A tyrosine on a strand of the target, an S1 motif domain-containing protein, is the landmark of this site: three light-chain residues of the starting antibody Fv touch it. Two phenylalanines extend the aromatic surface, and the surrounding loops carry charged and polar side chains. Every structure and binding effect described here is computed, not measured.

Target sequence: MITTMNQQQIYEPKWCYDYWADIERVYPIGSTITCKVTSIKPNYAFFKTKEGLTCFLGKDKISSPWRITNLTQVLSSDIEYECSVSGYNFEKRGLVIALNLNH

Starting design: VH: EVQLVESGGGLVQPGGSLRLSCATSGYTDDNYETHWVRQAPGKGLEWVASIDSKNGNTNYNQRFKGRFTISLDKSKRTAYLQMNSLRAEDTAVYYCASVDYTGVEYWGQGTLVTVSS VL: DIQMTQSPSSLSASVGDRVTITCRASQSADWFDLKLLHWYQQKPGKAPKVLISYASNLESGVPSRFSGSGSGTDFTLTISSLQPEDFATYYCQHEDESSTTFGQGTKVEIK

Here is the predicted structure of the unmutated complex.
């Protein structure tokens, strides 16, 4: 496993291009993506897309019928989540996401 | 209450190896991380490595690439830091710390490693 | 990869003084509106303890004279009225997906 670089920089399928240059077109605000949890903390969590793109979820970006005080209580690893793109972190080359748990 | 106790520090010659232990008590589940943080005499804190107690995922400070390995014995609730190819610059107090699922941090009192001829 | 640089490296101040310590990150410590920047206090011979989490959240049991502010690459720890027990070294710390980095520390000495 190659672990000496940012995962976005080392994820190179044979048809890969630097889609980060097009990130706002490829992943516009409000679009739906599928991602899996890679790290869960009380106030935030990290996810990855299938392409290896890092996604960040803050606790305040979860829509839920109940109050969420700790993300470890509502998120589960190995589950694919449908999330919406709510922003970008251009410096860290990742997406900021939101999650809707209503239903 | 959660407590962490480091052990295994001592005097070792350059090029030698040493294994540190962090015995953890007081947790009722595996929802915590364990970290090693070191501090050379008169110097600042330097993060070394972490391990997630639930899934075993590890992360390393790249400065120690290939020389240090963190591991966990879940049955003993004890994390280890295997240190190989030790250098004088590795002389430090080594702390273990844990962060539980609520974000609360616990720290041990540290164990001194001295690398000297 | 992120570097954390504190200013000053040391300072000397009187009881009652307002003390300000800065931390500069080589890249943003924020993910959108969440500031992954924390402040620690370490007294001689003791393990560190967290004072402030997420740039501005005062940890339980920490006196209200401590406060934190900032965003992006520039963060500040303030002690509004320095007390004798505040003689310590202070560290900023950033956590990211797979790594943790401390600043080099700021030693506060009381005259």

Numbering is sequential along each chain, not by an antibody scheme. The target's aromatics are Y44, F46 and F56. Each round mutates the working design, meaning the best one so far.

## Round 1: light-chain D33N/E97D

The binder with light-chain D33N/E97D should bind more avidly than the starting design. Light-chain D33 sits near the target's D60, and asparagine replaces that like-charge pairing with a hydrogen bond. In CDR-L3, the shorter D97 loses a hydrogen bond to target T38 but keeps one to T54 and the salt bridge with K48. Light-chain H94 also gains a hydrogen bond to target K92. Relieved repulsion is a plausible cause, though neither mutation is tested alone. Both carry forward.

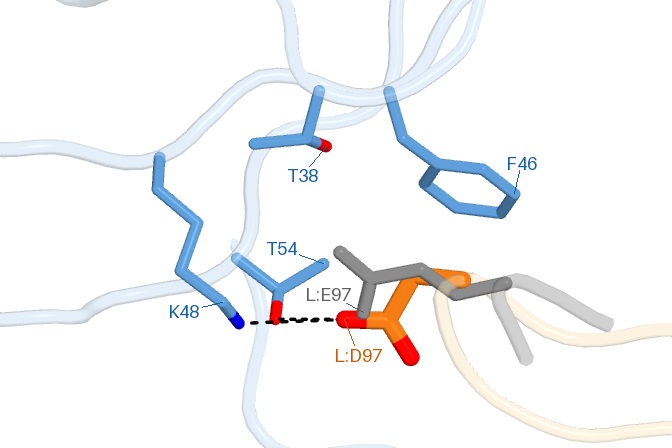
Light-chain E97D beside target T38, F46, K48 and T54, with the old side chain gray, the new one orange and target residues blue. Each close-up shows one of several predicted models, with close polar atoms joined by dashes; the description keeps to bonds found in a majority of the models.

## Round 2: light-chain N33Y

With light-chain N33Y, the binder is expected to bind less tightly. Asparagine hydrogen-bonds to target D60, whereas the tyrosine cannot be placed reliably. A compact polar group may simply fit better here, and N33 stays.

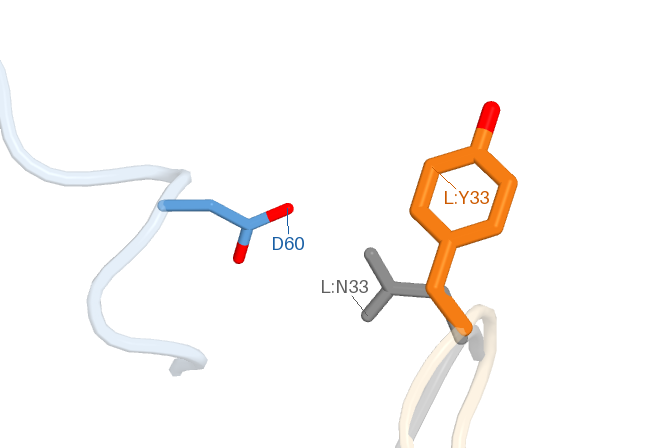
Light-chain N33Y beside target D60.

## Round 3: heavy-chain Y101S

The heavy-chain Y101S variant is predicted to associate more readily than the working design. This CDR-H3 residue keeps its backbone hydrogen bond to target N70 and its contact with T72, and adds a backbone hydrogen bond to T72. Removing the ring probably lets the loop settle closer. The serine is kept.

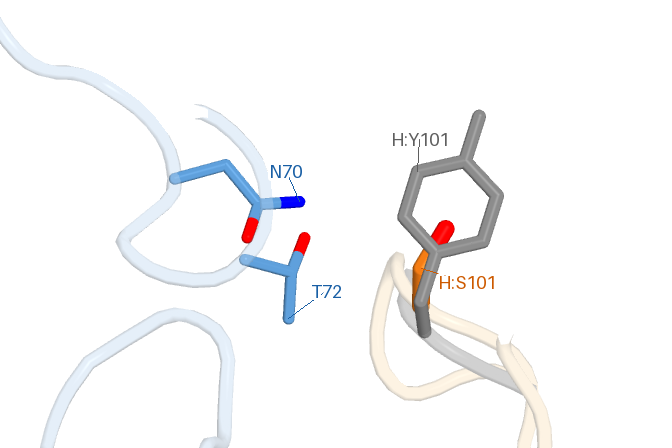
Heavy-chain Y101S beside target N70 and T72.

## Round 4: heavy-chain N57Y, light-chain S28N

The variant with heavy-chain N57Y and light-chain S28N shows far poorer predicted binding. Beforehand, heavy-chain N57 grazes target T38, and light-chain S28 makes backbone hydrogen bonds to target E91 and K92. Neither replacement has a dependable modelled position, so the contacts cannot tell us which does the damage. Both are dropped.

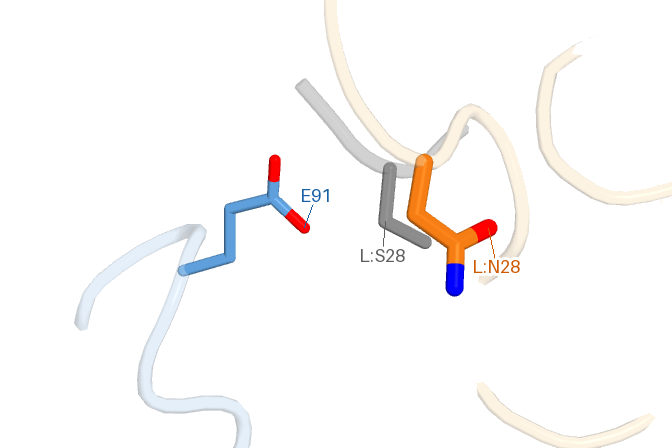
Light-chain S28N beside target E91.

## Round 5: heavy-chain K54R, light-chain L34Y

For heavy-chain K54R with light-chain L34Y, the computed affinity improves. The CDR-L1 leucine touches only target Y44 and F56. Tyrosine retains these, reaches N43, G58 and D60, and hydrogen-bonds to the D60 side chain and the backbone of N43, K59 and D60. A ring tipped with a hydroxyl seems well suited to this border between aromatic patch and polar loop, although light-chain N33 loses its bond to target D60.

In CDR-H2, K54 has no lasting contact, while arginine hydrogen-bonds to the target's I40 backbone, and heavy-chain N55 gains a bond to target S77. Either mutation could contribute, and both join the working design.

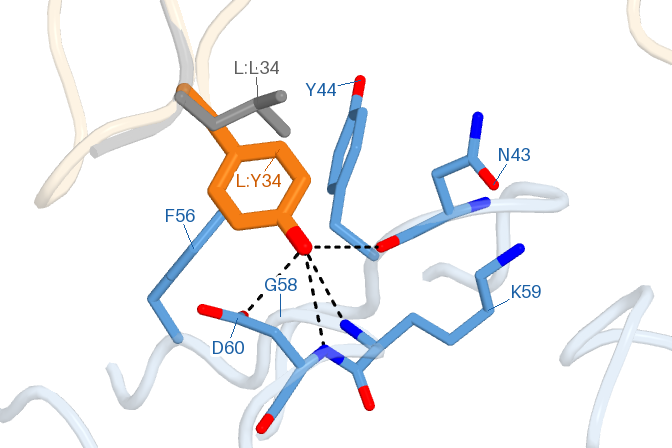
Light-chain L34Y among target N43, Y44, F56, G58, K59 and D60.

## Round 6: heavy-chain N31D, light-chain D97E

The binder with heavy-chain N31D and light-chain D97E should bind less avidly. Heavy-chain position 31 loses a faint contact with target T72. Light-chain E97 regains the hydrogen bond to target T38, while light-chain Y34 loses its bond to the target's N43 backbone. As in round 1, the design with aspartate at 97 comes out ahead, but again a second mutation clouds the comparison. Neither is kept.

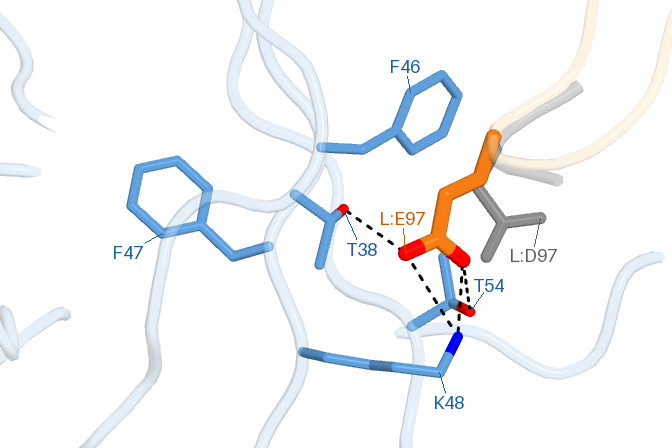
Light-chain D97E beside target T38, F46, K48 and T54.

## Round 7: heavy-chain R54Q, light-chain Y34L

With heavy-chain R54Q and light-chain Y34L, weaker binding is expected. Glutamine gives up the bond to target I40 and only brushes S77, to which heavy-chain N55 no longer bonds. Leucine retreats to target Y44 and F56. Light-chain N33 recovers its bond to target D60, apparently too little compensation for the lost polar network. The working design stands.

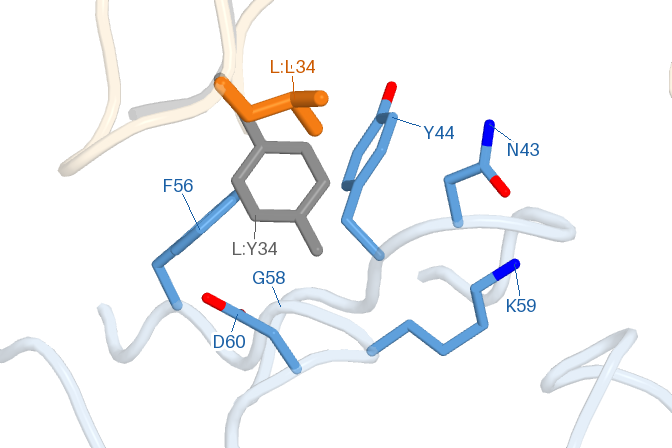
Light-chain Y34L among target N43, Y44, F56, G58, K59 and D60.

## Round 8: light-chain F32A

The light-chain F32A variant is modelled to associate more readily. In CDR-L1, phenylalanine lies against target K61, whereas alanine rests on V96. The contacts say little about why this helps, though a methyl group against valine may be easier to accommodate than a bulky ring. Alanine carries forward.

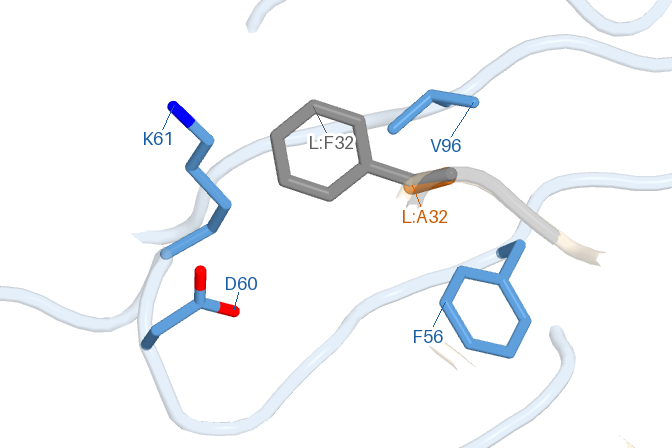
Light-chain F32A near target F56, D60, K61 and V96.

## Round 9: light-chain E95Y

For light-chain E95Y, predicted affinity declines. The CDR-L3 glutamate only skims target K41 and Y44. Tyrosine leans on K41, but target K92 loses its hydrogen bond with light-chain Q27 and its packing with light-chain D96. The ring may disturb neighbouring contacts, or the negative charge near a lysine may be missed. E95 stays.

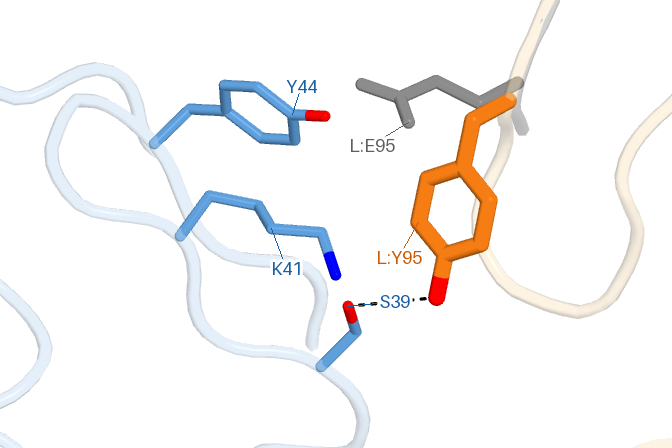
Light-chain E95Y near target S39, K41 and Y44.

## Round 10: light-chain W31Y/D97F

The light-chain W31Y/D97F variant shows much poorer computed binding. The CDR-L1 tryptophan spans target F46, T54, F56, N89, K92 and G94; tyrosine reaches only F46, F56 and K92. Phenylalanine at light-chain 97 preserves packing but cannot form the salt bridge with target K48 or the hydrogen bond to T54. Light-chain Q27 and D30 also lose their bonds to target K92 and N89. Both mutations plausibly hurt, and both are discarded.

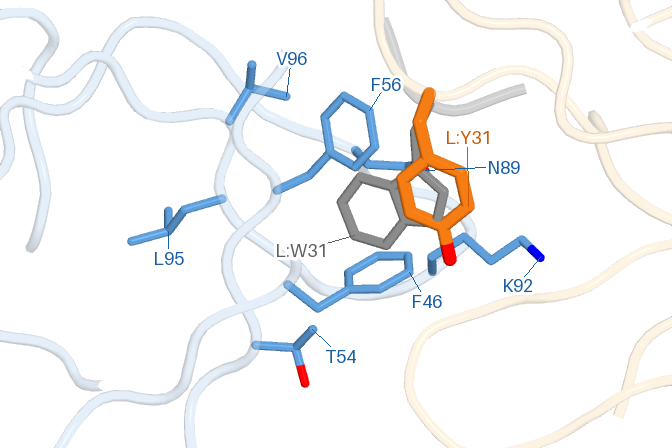
Light-chain W31Y among target F46, T54, F56, N89 and K92.

## Round 11: heavy-chain S101T, light-chain Q27K

The binder with heavy-chain S101T and light-chain Q27K should bind less avidly. Threonine reproduces serine's contacts. Lysine still touches target E91 but loses glutamine's hydrogen bond to K92, although light-chain S28 gains a backbone bond there. A positive charge near target K92 is a reasonable suspect, but the pair does not isolate it. Neither is adopted.

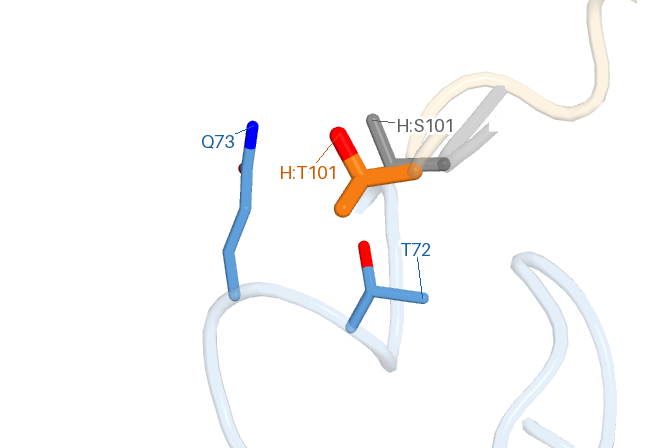
Heavy-chain S101T beside target T72 and Q73.

## Round 12: light-chain L36K/Y54H

With light-chain L36K/Y54H, the binder is expected to hold less tightly. Both new residues keep their packing and add hydrogen bonds to target Y44, so the contacts alone do not explain the decline. Stripping water from more polar side chains against an aromatic surface may cost more than those bonds return. The pair is dropped.

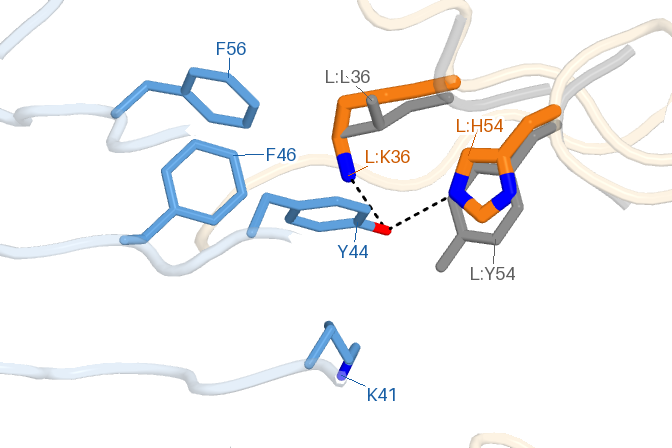
Light-chain L36K/Y54H near target K41, Y44, F46 and F56.

## Round 13: heavy-chain T102R, light-chain Y54D

The variant with heavy-chain T102R and light-chain Y54D is predicted to associate about as readily as the working design. Arginine, like threonine, hardly reaches target P42 and N70. In CDR-L2, aspartate trades packing against target Y44 for glancing contact with N43 and Y44. That packing looks dispensable, unless the mutations offset each other. The working design is unchanged.

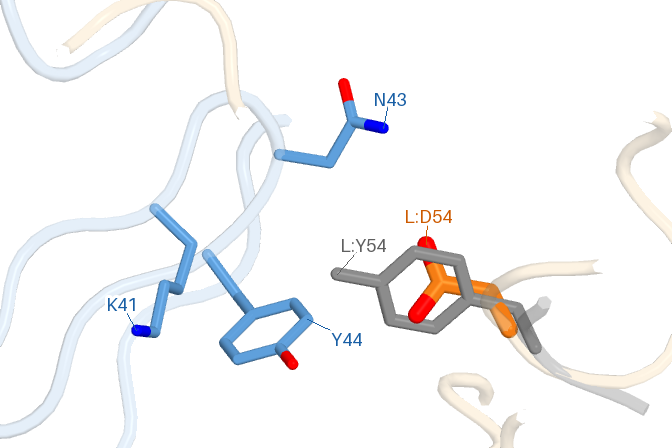
Light-chain Y54D near target K41, N43 and Y44.

## Round 14: light-chain W31F

For light-chain W31F, computed affinity falls sharply. Phenylalanine keeps most of tryptophan's target partners, losing T54 and adding V96. Target K92 loses its salt bridge and packing with light-chain D96 and its hydrogen bond with light-chain Q27. New contacts from light-chain S28 and A32, to target K92 and F56 respectively, do not compensate. This single mutation suggests that the larger indole both fills the site and supports the contacts around K92. Tryptophan stays.

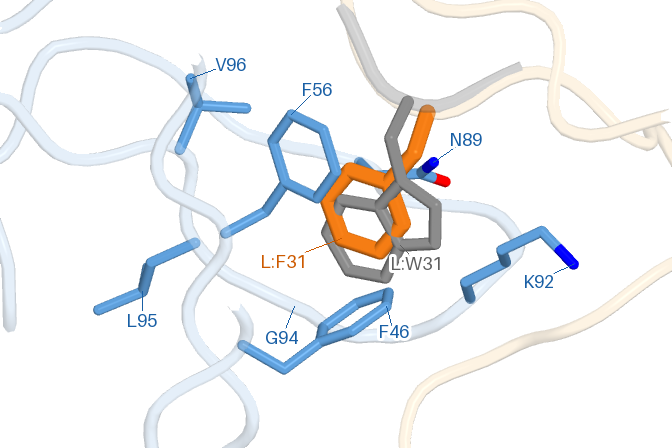
Light-chain W31F among target F46, F56, N89, K92, G94 and V96.

## Round 15: light-chain W31F/Y54S

The binder with light-chain W31F/Y54S should bind far less avidly. Phenylalanine again loses target T54, and serine scarcely meets Y44. Light-chain Q27 and H94 lose hydrogen bonds to target K92, as does light-chain D30 to target N89. Given round 14, W31F could account for the drop by itself. Neither is kept.

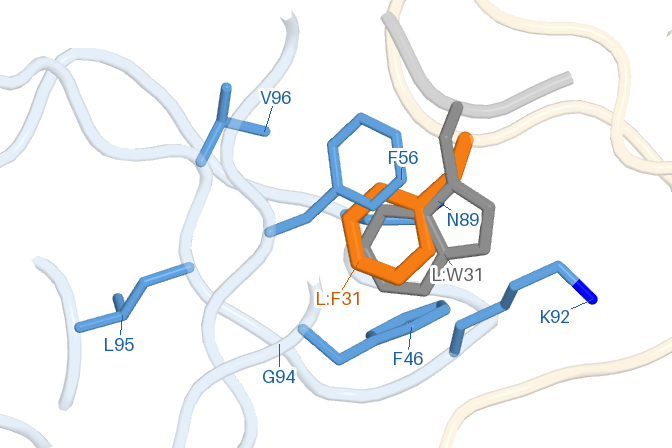
Light-chain W31F with target F46, F56, N89, K92, G94 and V96.

## Round 16: heavy-chain S101A

With heavy-chain S101A, the binder is expected to bind about as tightly. Alanine keeps the backbone bond to target N70 but loses the T72 contacts, and light-chain Q27 loses its bond to target K92. The gain in round 3 therefore probably owes more to removing bulk than to bonding with T72. Serine remains.

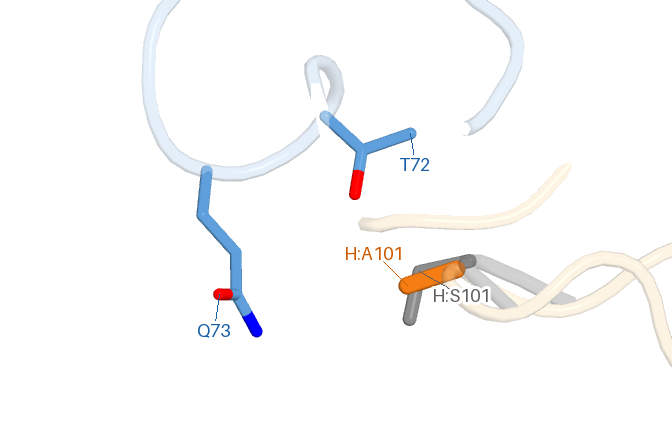
Heavy-chain S101A beside target T72 and Q73.

## What this target wants

The best design is the one from round 8, predicted to bind far better than the start. It carries heavy-chain K54R/Y101S and light-chain F32A/D33N/L34Y/E97D.

Final design: VH: EVQLVESGGGLVQPGGSLRLSCATSGYTDDNYETHWVRQAPGKGLEWVASIDSRNGNTNYNQRFKGRFTISLDKSKRTAYLQMNSLRAEDTAVYYCASVDSTGVEYWGQGTLVTVSS VL: DIQMTQSPSSLSASVGDRVTITCRASQSADWANYKLLHWYQQKPGKAPKVLISYASNLESGVPSRFSGSGSGTDFTLTISSLQPEDFATYYCQHEDDSSTTFGQGTKVEIK

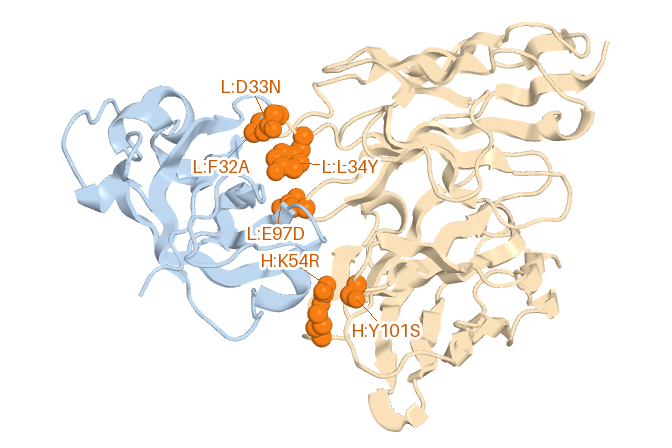
The whole final complex, with the target pale blue, the binder pale orange and side chains that differ from the start as orange spheres.

The predictions favor an interface carried mainly by the light chain, above all by tryptophan at 31 against target F46 and F56. Beside it they favor a small residue at 32, asparagine at 33 and tyrosine at 34 reaching toward target D60. Light-chain D96 and D97 pair with target K92 and K48, and light-chain Q27 and H94 add hydrogen bonds to K92. On the heavy chain, E33 pairs with target K41, arginine appears to suit 54, and serine or alanine suits 101. The preferences at light-chain 34 and 97 and heavy-chain 54 rest on paired mutations.

The predictions argue most strongly against a smaller ring at light-chain 31, and also against bulky aromatics at light-chain 32, 33 and 95 or heavy-chain 101. Heavy-chain N57Y with light-chain S28N is a combination to avoid, and lysines at light-chain 27 and 36 are suspect, though neither is tested alone.